Researcher: The target is a response regulator transcription factor from Chloroflexota: MRQIKEALPETAVVMLTVRDDDDKLFEALKNGAQGYLLKEIRSQDMLAMLRGVMRGEAALSPALAGRVLTEFRRLSRRGFVKADDDCGLTEREQQVLLKVSEGATDKEIAESLTISLNTVKTHIRNILSKLQVSSRREAAKVAKSKGLV

The starting minibinder is: GPDELIIILIGIETPALILRAARFHRDMRRDLRIALREARGSPDDVRELRIIRNGVYQSERRSLEFVRRNQ

Here is the predicted structure of the unmutated complex.
Amino acid sequence: MRQIKEALPETAVVMLTVRDDDDKLFEALKNGAQGYLLKEIRSQDMLAMLRGVMRGEAALSPALAGRVLTEFRRLSRRGFVKADDDCGLTEREQQVLLKVSEGATDKEIAESLTISLNTVKTHIRNILSKLQVSSRREAAKVAKSKGLV
Amino acid sequence: GPDELIIILIGIETPALILRAARFHRDMRRDLRIALREARGSPDDVRELRIIRNGVYQSERRSLEFVRRNQ
Repeated sequence: MRQIKEALPETAVVMLTVRDDDDKLFEALKNGAQGYLLKEIRSQDMLAMLRGVMRGEAALSPALAGRVLTEFRRLSRRGFVKADDDCGLTEREQQVLLKVSEGATDKEIAESLTISLNTVKTHIRNILSKLQVSSRREAAKVAKSKGLV
Repeated sequence: GPDELIIILIGIETPALILRAARFHRDMRRDLRIALREARGSPDDVRELRIIRNGVYQSERRSLEFVRRNQ
């Protein structure tokens, strides 16, 4: 799909599935295709949608759009952490850092994660060392700038 | 805008889904006939609808070829 758009820039491509599920269609969307489930749209509305595609509009059902947005949010969190060096943070340290970035106190973190206050402080100390910063504020800023949270 | 529209139907795997694809193409041909009649006097609308009609036509041909080759 990507290669078609690069070679034929005046061509619009729409994929439609006759199935009741969207897993294969969703994968094609990651590669730049547009798509709809035929089950979700009446034929009258399909023509209007295709005319919109000719004008550059997205051809995406509301249910599929919701899934795309959910996946986009998930990949932004997981992909950045998994694709880039996570600075050596453990899974628990990542959980603590997320809470710190949200403004949680050590006590709130301990309660939320069901761990002792001393354990939270140890995690924060290790996070500061691994991120090479000297304060919670700096850790939160680095976490956001690097997409760790 | 674009001067070609490619419509790719996927999931034509069972007799029921083959029928759903056939109904899609039938309904689109009907709606395009009506829309083209209503668009008389609007050259941009006619151009747009003819591109869409060709896309639907080629989609139907590809779907029928796929079904024939897999029987």

Modeller: All structures and binding outcomes here are computed predictions, not measurements.

Researcher: What happens with I6L, L9D and I10L in the binder's first strand?

Modeller: Predicted binding is unchanged, so the starting sequence remains the working design. Binder D9 trades packing against target L16 and V18 for a salt bridge to K39. Binder L6 shifts from target T11 to V13, and L10 loses a backbone hydrogen bond to target V18. The gains may offset the losses.

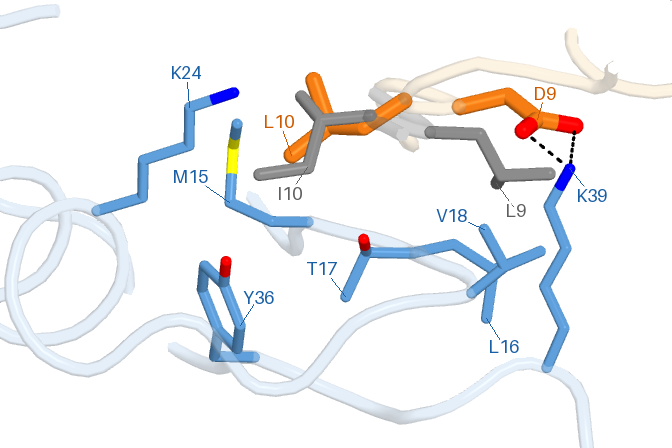
Binder I10L and L9D near target L16, V18 and K39, with old side chains gray, new ones orange and target residues blue. In every panel, a dashed line is a polar contact in that particular model; the text follows the consensus of the predictions, so the two can differ.

Researcher: What about D31E, in the binder's first helix?

Modeller: This variant is predicted to bind more tightly and becomes the working design. Aspartate hydrogen-bonds to target S43, whereas glutamate lies against both S43 and Q44. The charge is the same, so the benefit probably comes from the reach of the extra methylene.

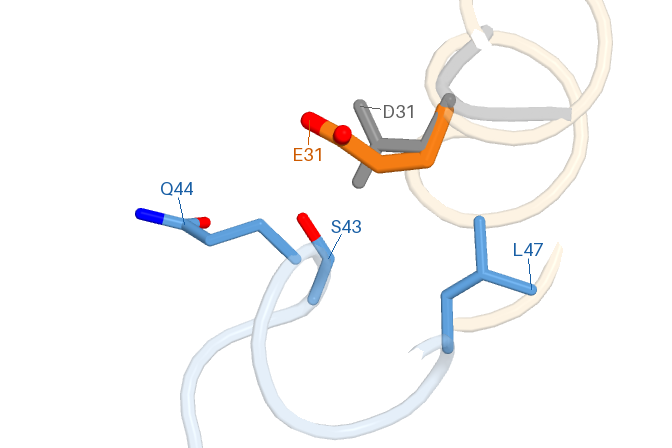
Binder D31E beside target S43, Q44 and L47.

Researcher: How do D3H, I6T and A22M fare together?

Modeller: They leave predicted binding about the same and are set aside. In the binder's opening loop, H3 keeps the backbone hydrogen bond to target E10 and adds packing there. Binder T6 gives up isoleucine's contacts with target T11 and V13 but retains the backbone bonds to A12 and V14. Position 22, in the first helix, has no lasting target contact either way.

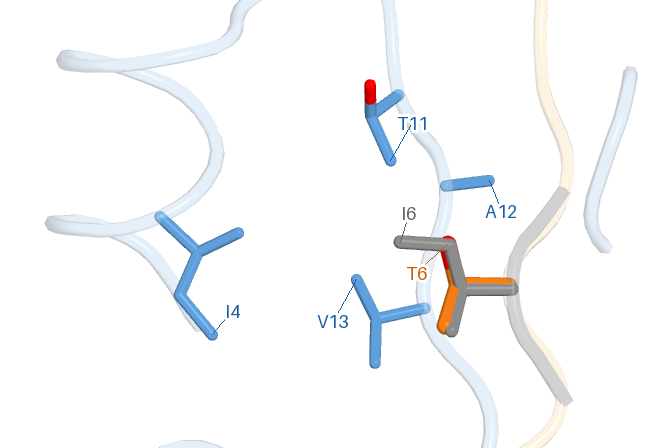
Binder I6T with target T11, A12 and V13.

Researcher: And G11A, in the loop after the binder's first strand?

Modeller: Predicted binding is sharply reduced, so glycine stays. Both residues only graze the target around V18 and R19, but with alanine, binder I7, L9 and I10 lose contact with target L16, V18 and L25, respectively. Glycine may permit a backbone turn that alanine disfavors, helping to seat the strand.

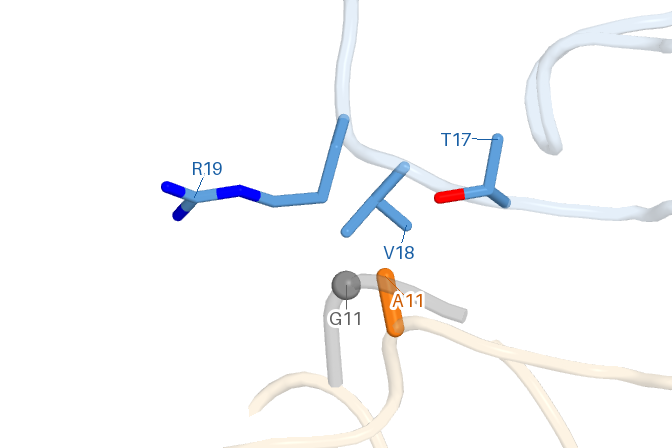
Binder G11A near target T17, V18 and R19.

Researcher: What does I7A do within that strand?

Modeller: It is predicted to impair binding greatly and is dropped. Alanine still touches target L16, as isoleucine does, but binder E4 loses a hydrogen bond to target T11, and binder L5 and L9 lose their packing with target A12 and V18. A larger hydrophobic side chain here may brace the whole strand.

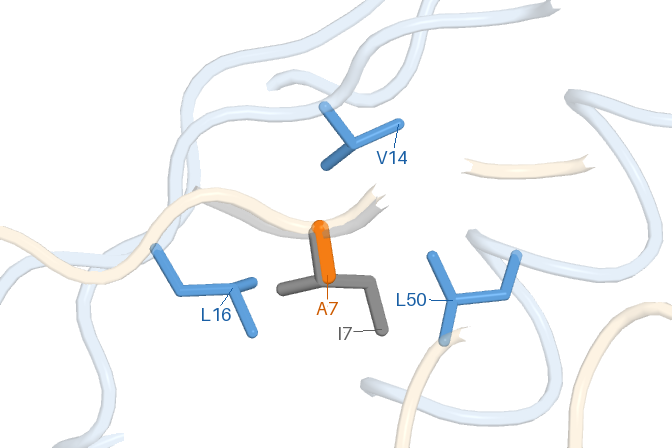
Binder I7A with target V14, L16 and L50.

Researcher: Suppose P2K in the opening loop comes with E31M in the first helix?

Modeller: Predicted binding holds level, and neither is kept. Binder K2 preserves proline's contacts with target A12 and M54, adding packing with E10 and a hydrogen bond to the backbone of P9. Binder M31 keeps target S43 but loses Q44. The effects could cancel, or both could be small.

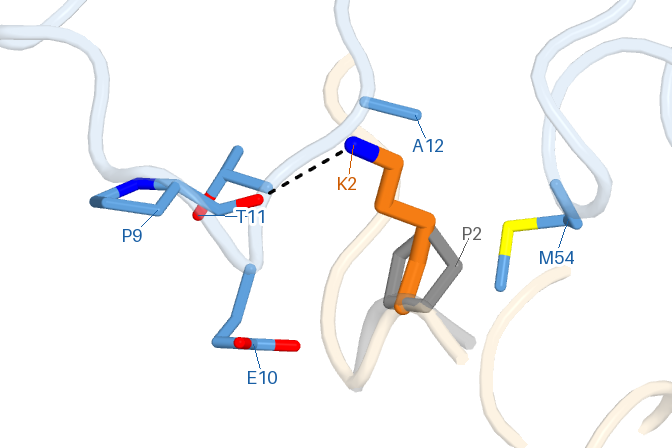
Binder P2K near target P9, E10, A12 and M54.

Researcher: What comes of D3N in the opening loop?

Modeller: There is no appreciable change in predicted binding, so D3 remains. Both residues make the same backbone hydrogen bond with target E10, an interaction that needs no side-chain charge.

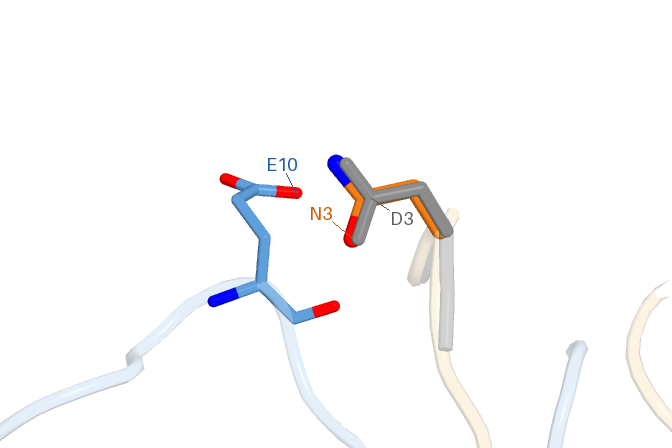
Binder D3N beside target E10.

Researcher: And I51V, in the binder's second helix?

Modeller: The variant is predicted to bind about equally well and is not adopted. Valine is one carbon smaller but still rests against target M54, suggesting that this contact tolerates a little trimming.

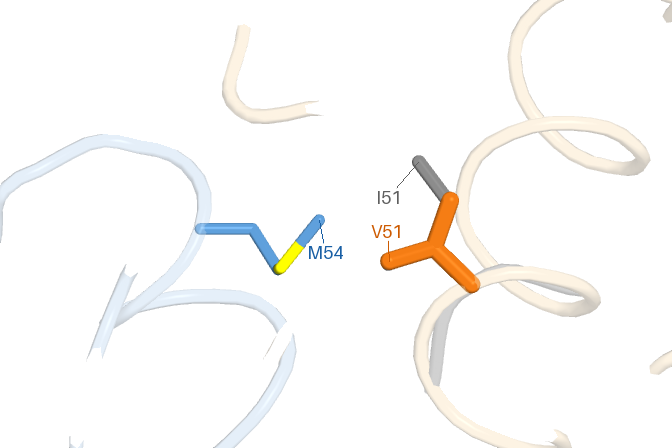
Binder I51V beside target M54.

Researcher: What does D3H do by itself?

Modeller: Predicted binding is unchanged, as is the working design. The backbone bond to target E10 persists. With aspartate, asparagine and histidine performing alike, binder position 3 seems to contribute mainly through its backbone.

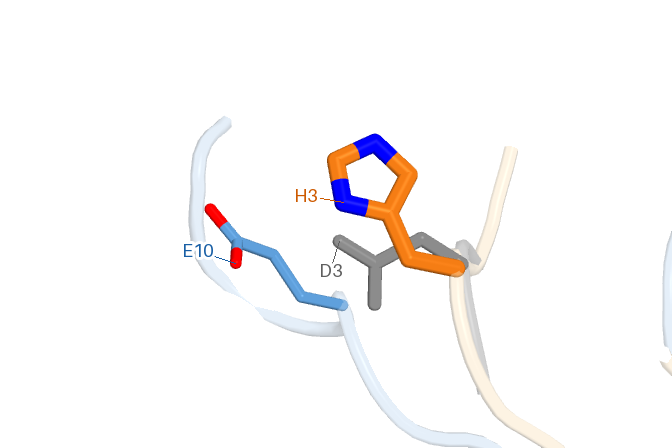
Binder D3H beside target E10.

Researcher: How about G1S at the binder's tip, with E4H and I6T in the strand?

Modeller: Together they have little effect on predicted binding and are left out. Position 1 only brushes the target before and after. Binder H4 loses glutamate's hydrogen bond to target T11 but still packs there, and its backbone bonds to E10 as well as A12. Binder T6 again sheds packing while keeping its backbone bonds. Strand pairing appears to matter more here than side-chain identity.

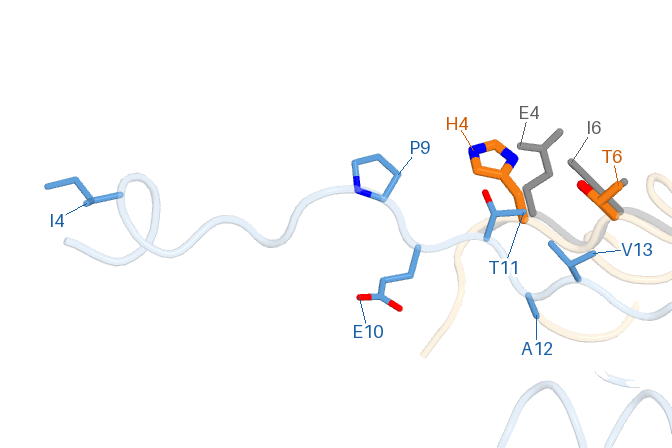
Binder I6T and E4H along target E10, T11, A12 and V13.

Researcher: What about L32Y in the first helix?

Modeller: That variant is predicted to bind far more weakly, so leucine stays. Leucine nestles against target L47, while tyrosine hardly engages it. Binder L9, I10 and L17 also lose contacts with target V18, L25 and R19. The bulky, polar-tipped ring may fit poorly and shift the binder on the target.

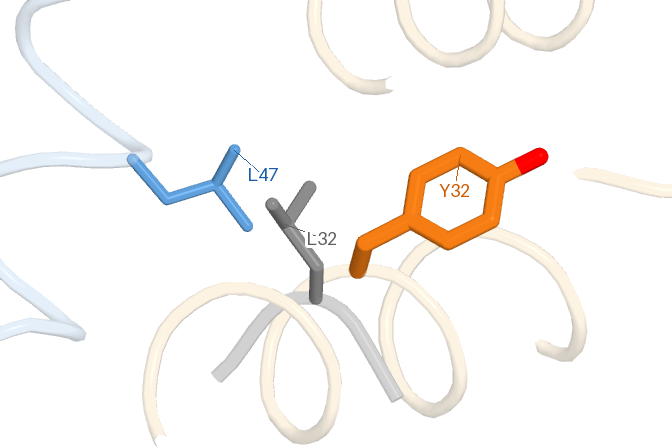
Binder L32Y beside target L47.

Researcher: And I8V in the strand, R30K in the first helix and L49M in the second?

Modeller: Predicted binding is reduced, and none is carried forward. Binder V8 keeps its backbone bonds and its contact with target M15 but no longer reaches V13, while binder I10 loses its backbone bond to target V18. Position 30 has little contact to lose, and M49 meets target R51 as leucine does. The shorter valine is a plausible cause, though it is not tested alone.

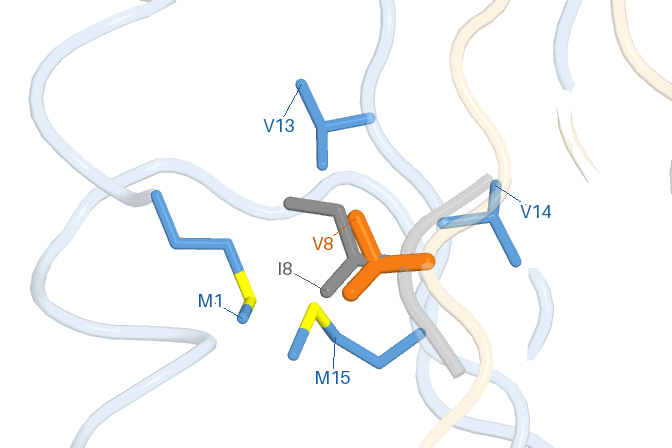
Binder I8V with target V13, V14 and M15.

Researcher: What happens with I6T and I7L in the strand, plus I12F in the following loop?

Modeller: Predicted binding is improved, and all three join D31E in the working design. Where binder I12 only skims target V18, F12 packs against L16, T17, V18 and K39. Position 7 moves from target L16 to V14 and M46, while T6 keeps just its backbone bonds. The broad aromatic ring and the repositioned hydrophobic side chain may both cover more nonpolar surface, but their contributions cannot be separated.

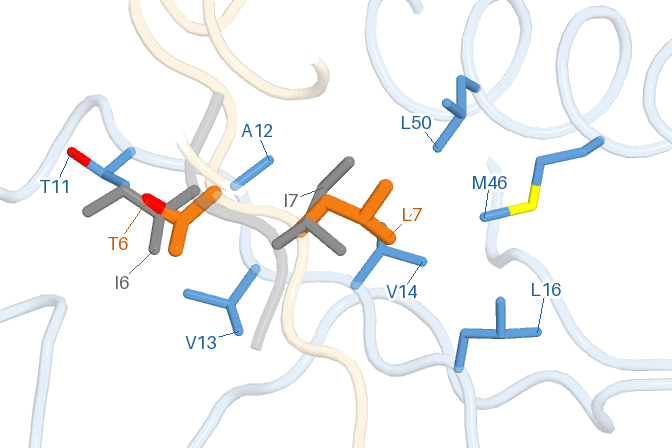
Binder I6T and I7L near target A12, V14, L16 and M46.

Researcher: What does L17D do in the first helix?

Modeller: It leaves predicted binding essentially where it is, so L17 stays. Aspartate retains the contact with target V18 and forms a salt bridge to K39. However, binder R20 now has its positive charge near that lysine, and binder L7 loses target M46, which may cancel any benefit.

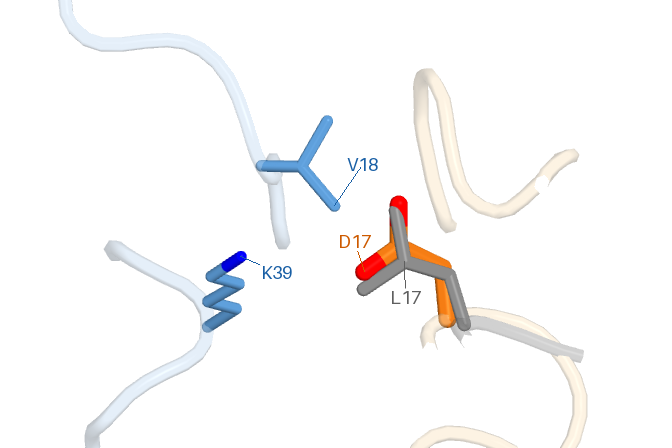
Binder L17D with target V18 and K39.

Researcher: And L17D combined with T6I in the strand and F12H in the loop?

Modeller: This combination is predicted to impair binding and is discarded. Binder I6 regains packing with target T11, but H12 holds none of phenylalanine's contacts, and D17 only grazes target V18 and K39. Since L17D alone is neutral and position 6 seems tolerant, the smaller, more polar histidine is the likeliest cause, although the substitutions could interact.

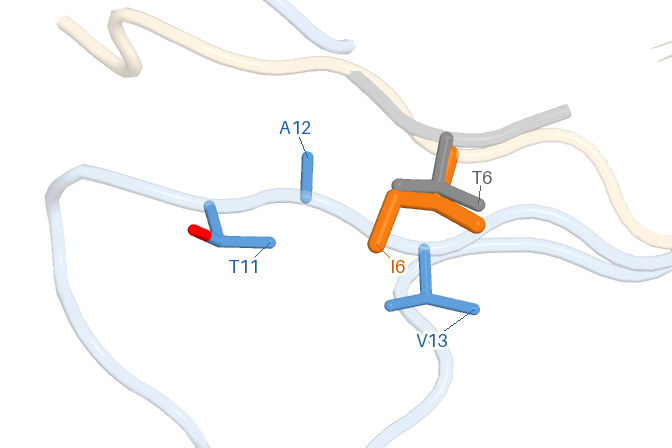
Binder T6I with target T11, A12 and V13.

Researcher: How do I10E in the strand and F24I in the first helix fare?

Modeller: The pair is predicted to improve binding and enters the working design. Binder E10 keeps the packing with target M15 and the backbone bonds to L16 and V18, while packing with T17 gives way to a hydrogen bond involving the backbone. Binder I24 retains target L16 but loses M46. Elsewhere, binder I8 gains contact with target V13, and binder E31 hydrogen-bonds to target S43. The binder may settle more snugly, but neither substitution can take the credit alone.

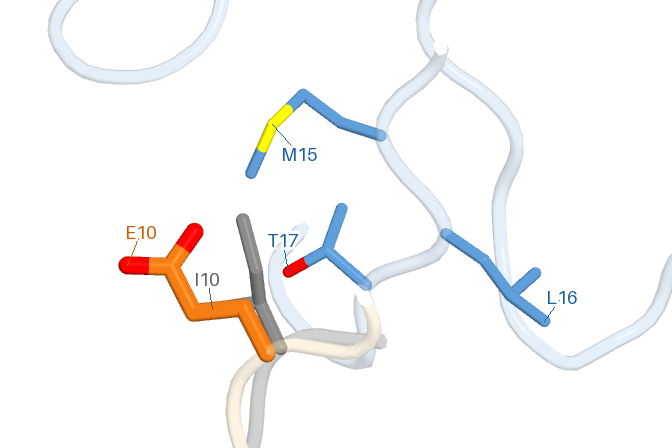
Binder I10E with target M15, L16 and T17.

Researcher: Which design comes out best overall?

Modeller: The one carrying I6T, I7L, I10E, I12F, F24I and D31E, which is predicted to bind far more tightly than the start and has a confidently modelled interface. Its sequence is: GPDELTLILEGFETPALILRAARIHRDMRRELRIALREARGSPDDVRELRIIRNGVYQSERRSLEFVRRNQ

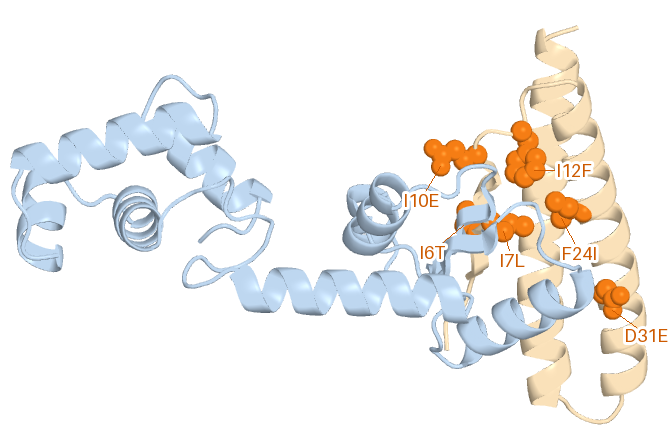
The final complex, with the target pale blue, the binder pale orange and side chains that differ from the start as orange spheres.

Researcher: What does this target want from a binder?

Modeller: The predictions favor a binder strand whose backbone pairs with target A12, V14, L16 and V18, supported by hydrophobic packing. That means leucine or isoleucine at binder position 7, probably isoleucine at 8, and a loop with glycine at 11 and probably phenylalanine at 12. Positions 3, 4 and 6 seem more permissive, and glutamate at 10 is favored together with isoleucine at 24.

On the binder's helices, they favor glutamate at 31 against target S43 and Q44, and leucine at 32 against target L47. Binder M28 and I52 also cover the hydrophobic patch around L47, and binder D45 forms a salt bridge with target R51, though these three are never varied.

The predictions argue most strongly against alanine at binder position 7 or 11 and tyrosine at 32, and more tentatively against valine at 8 and histidine at 12. A salt bridge to target K39 brings no predicted gain in variants that also lose hydrophobic packing.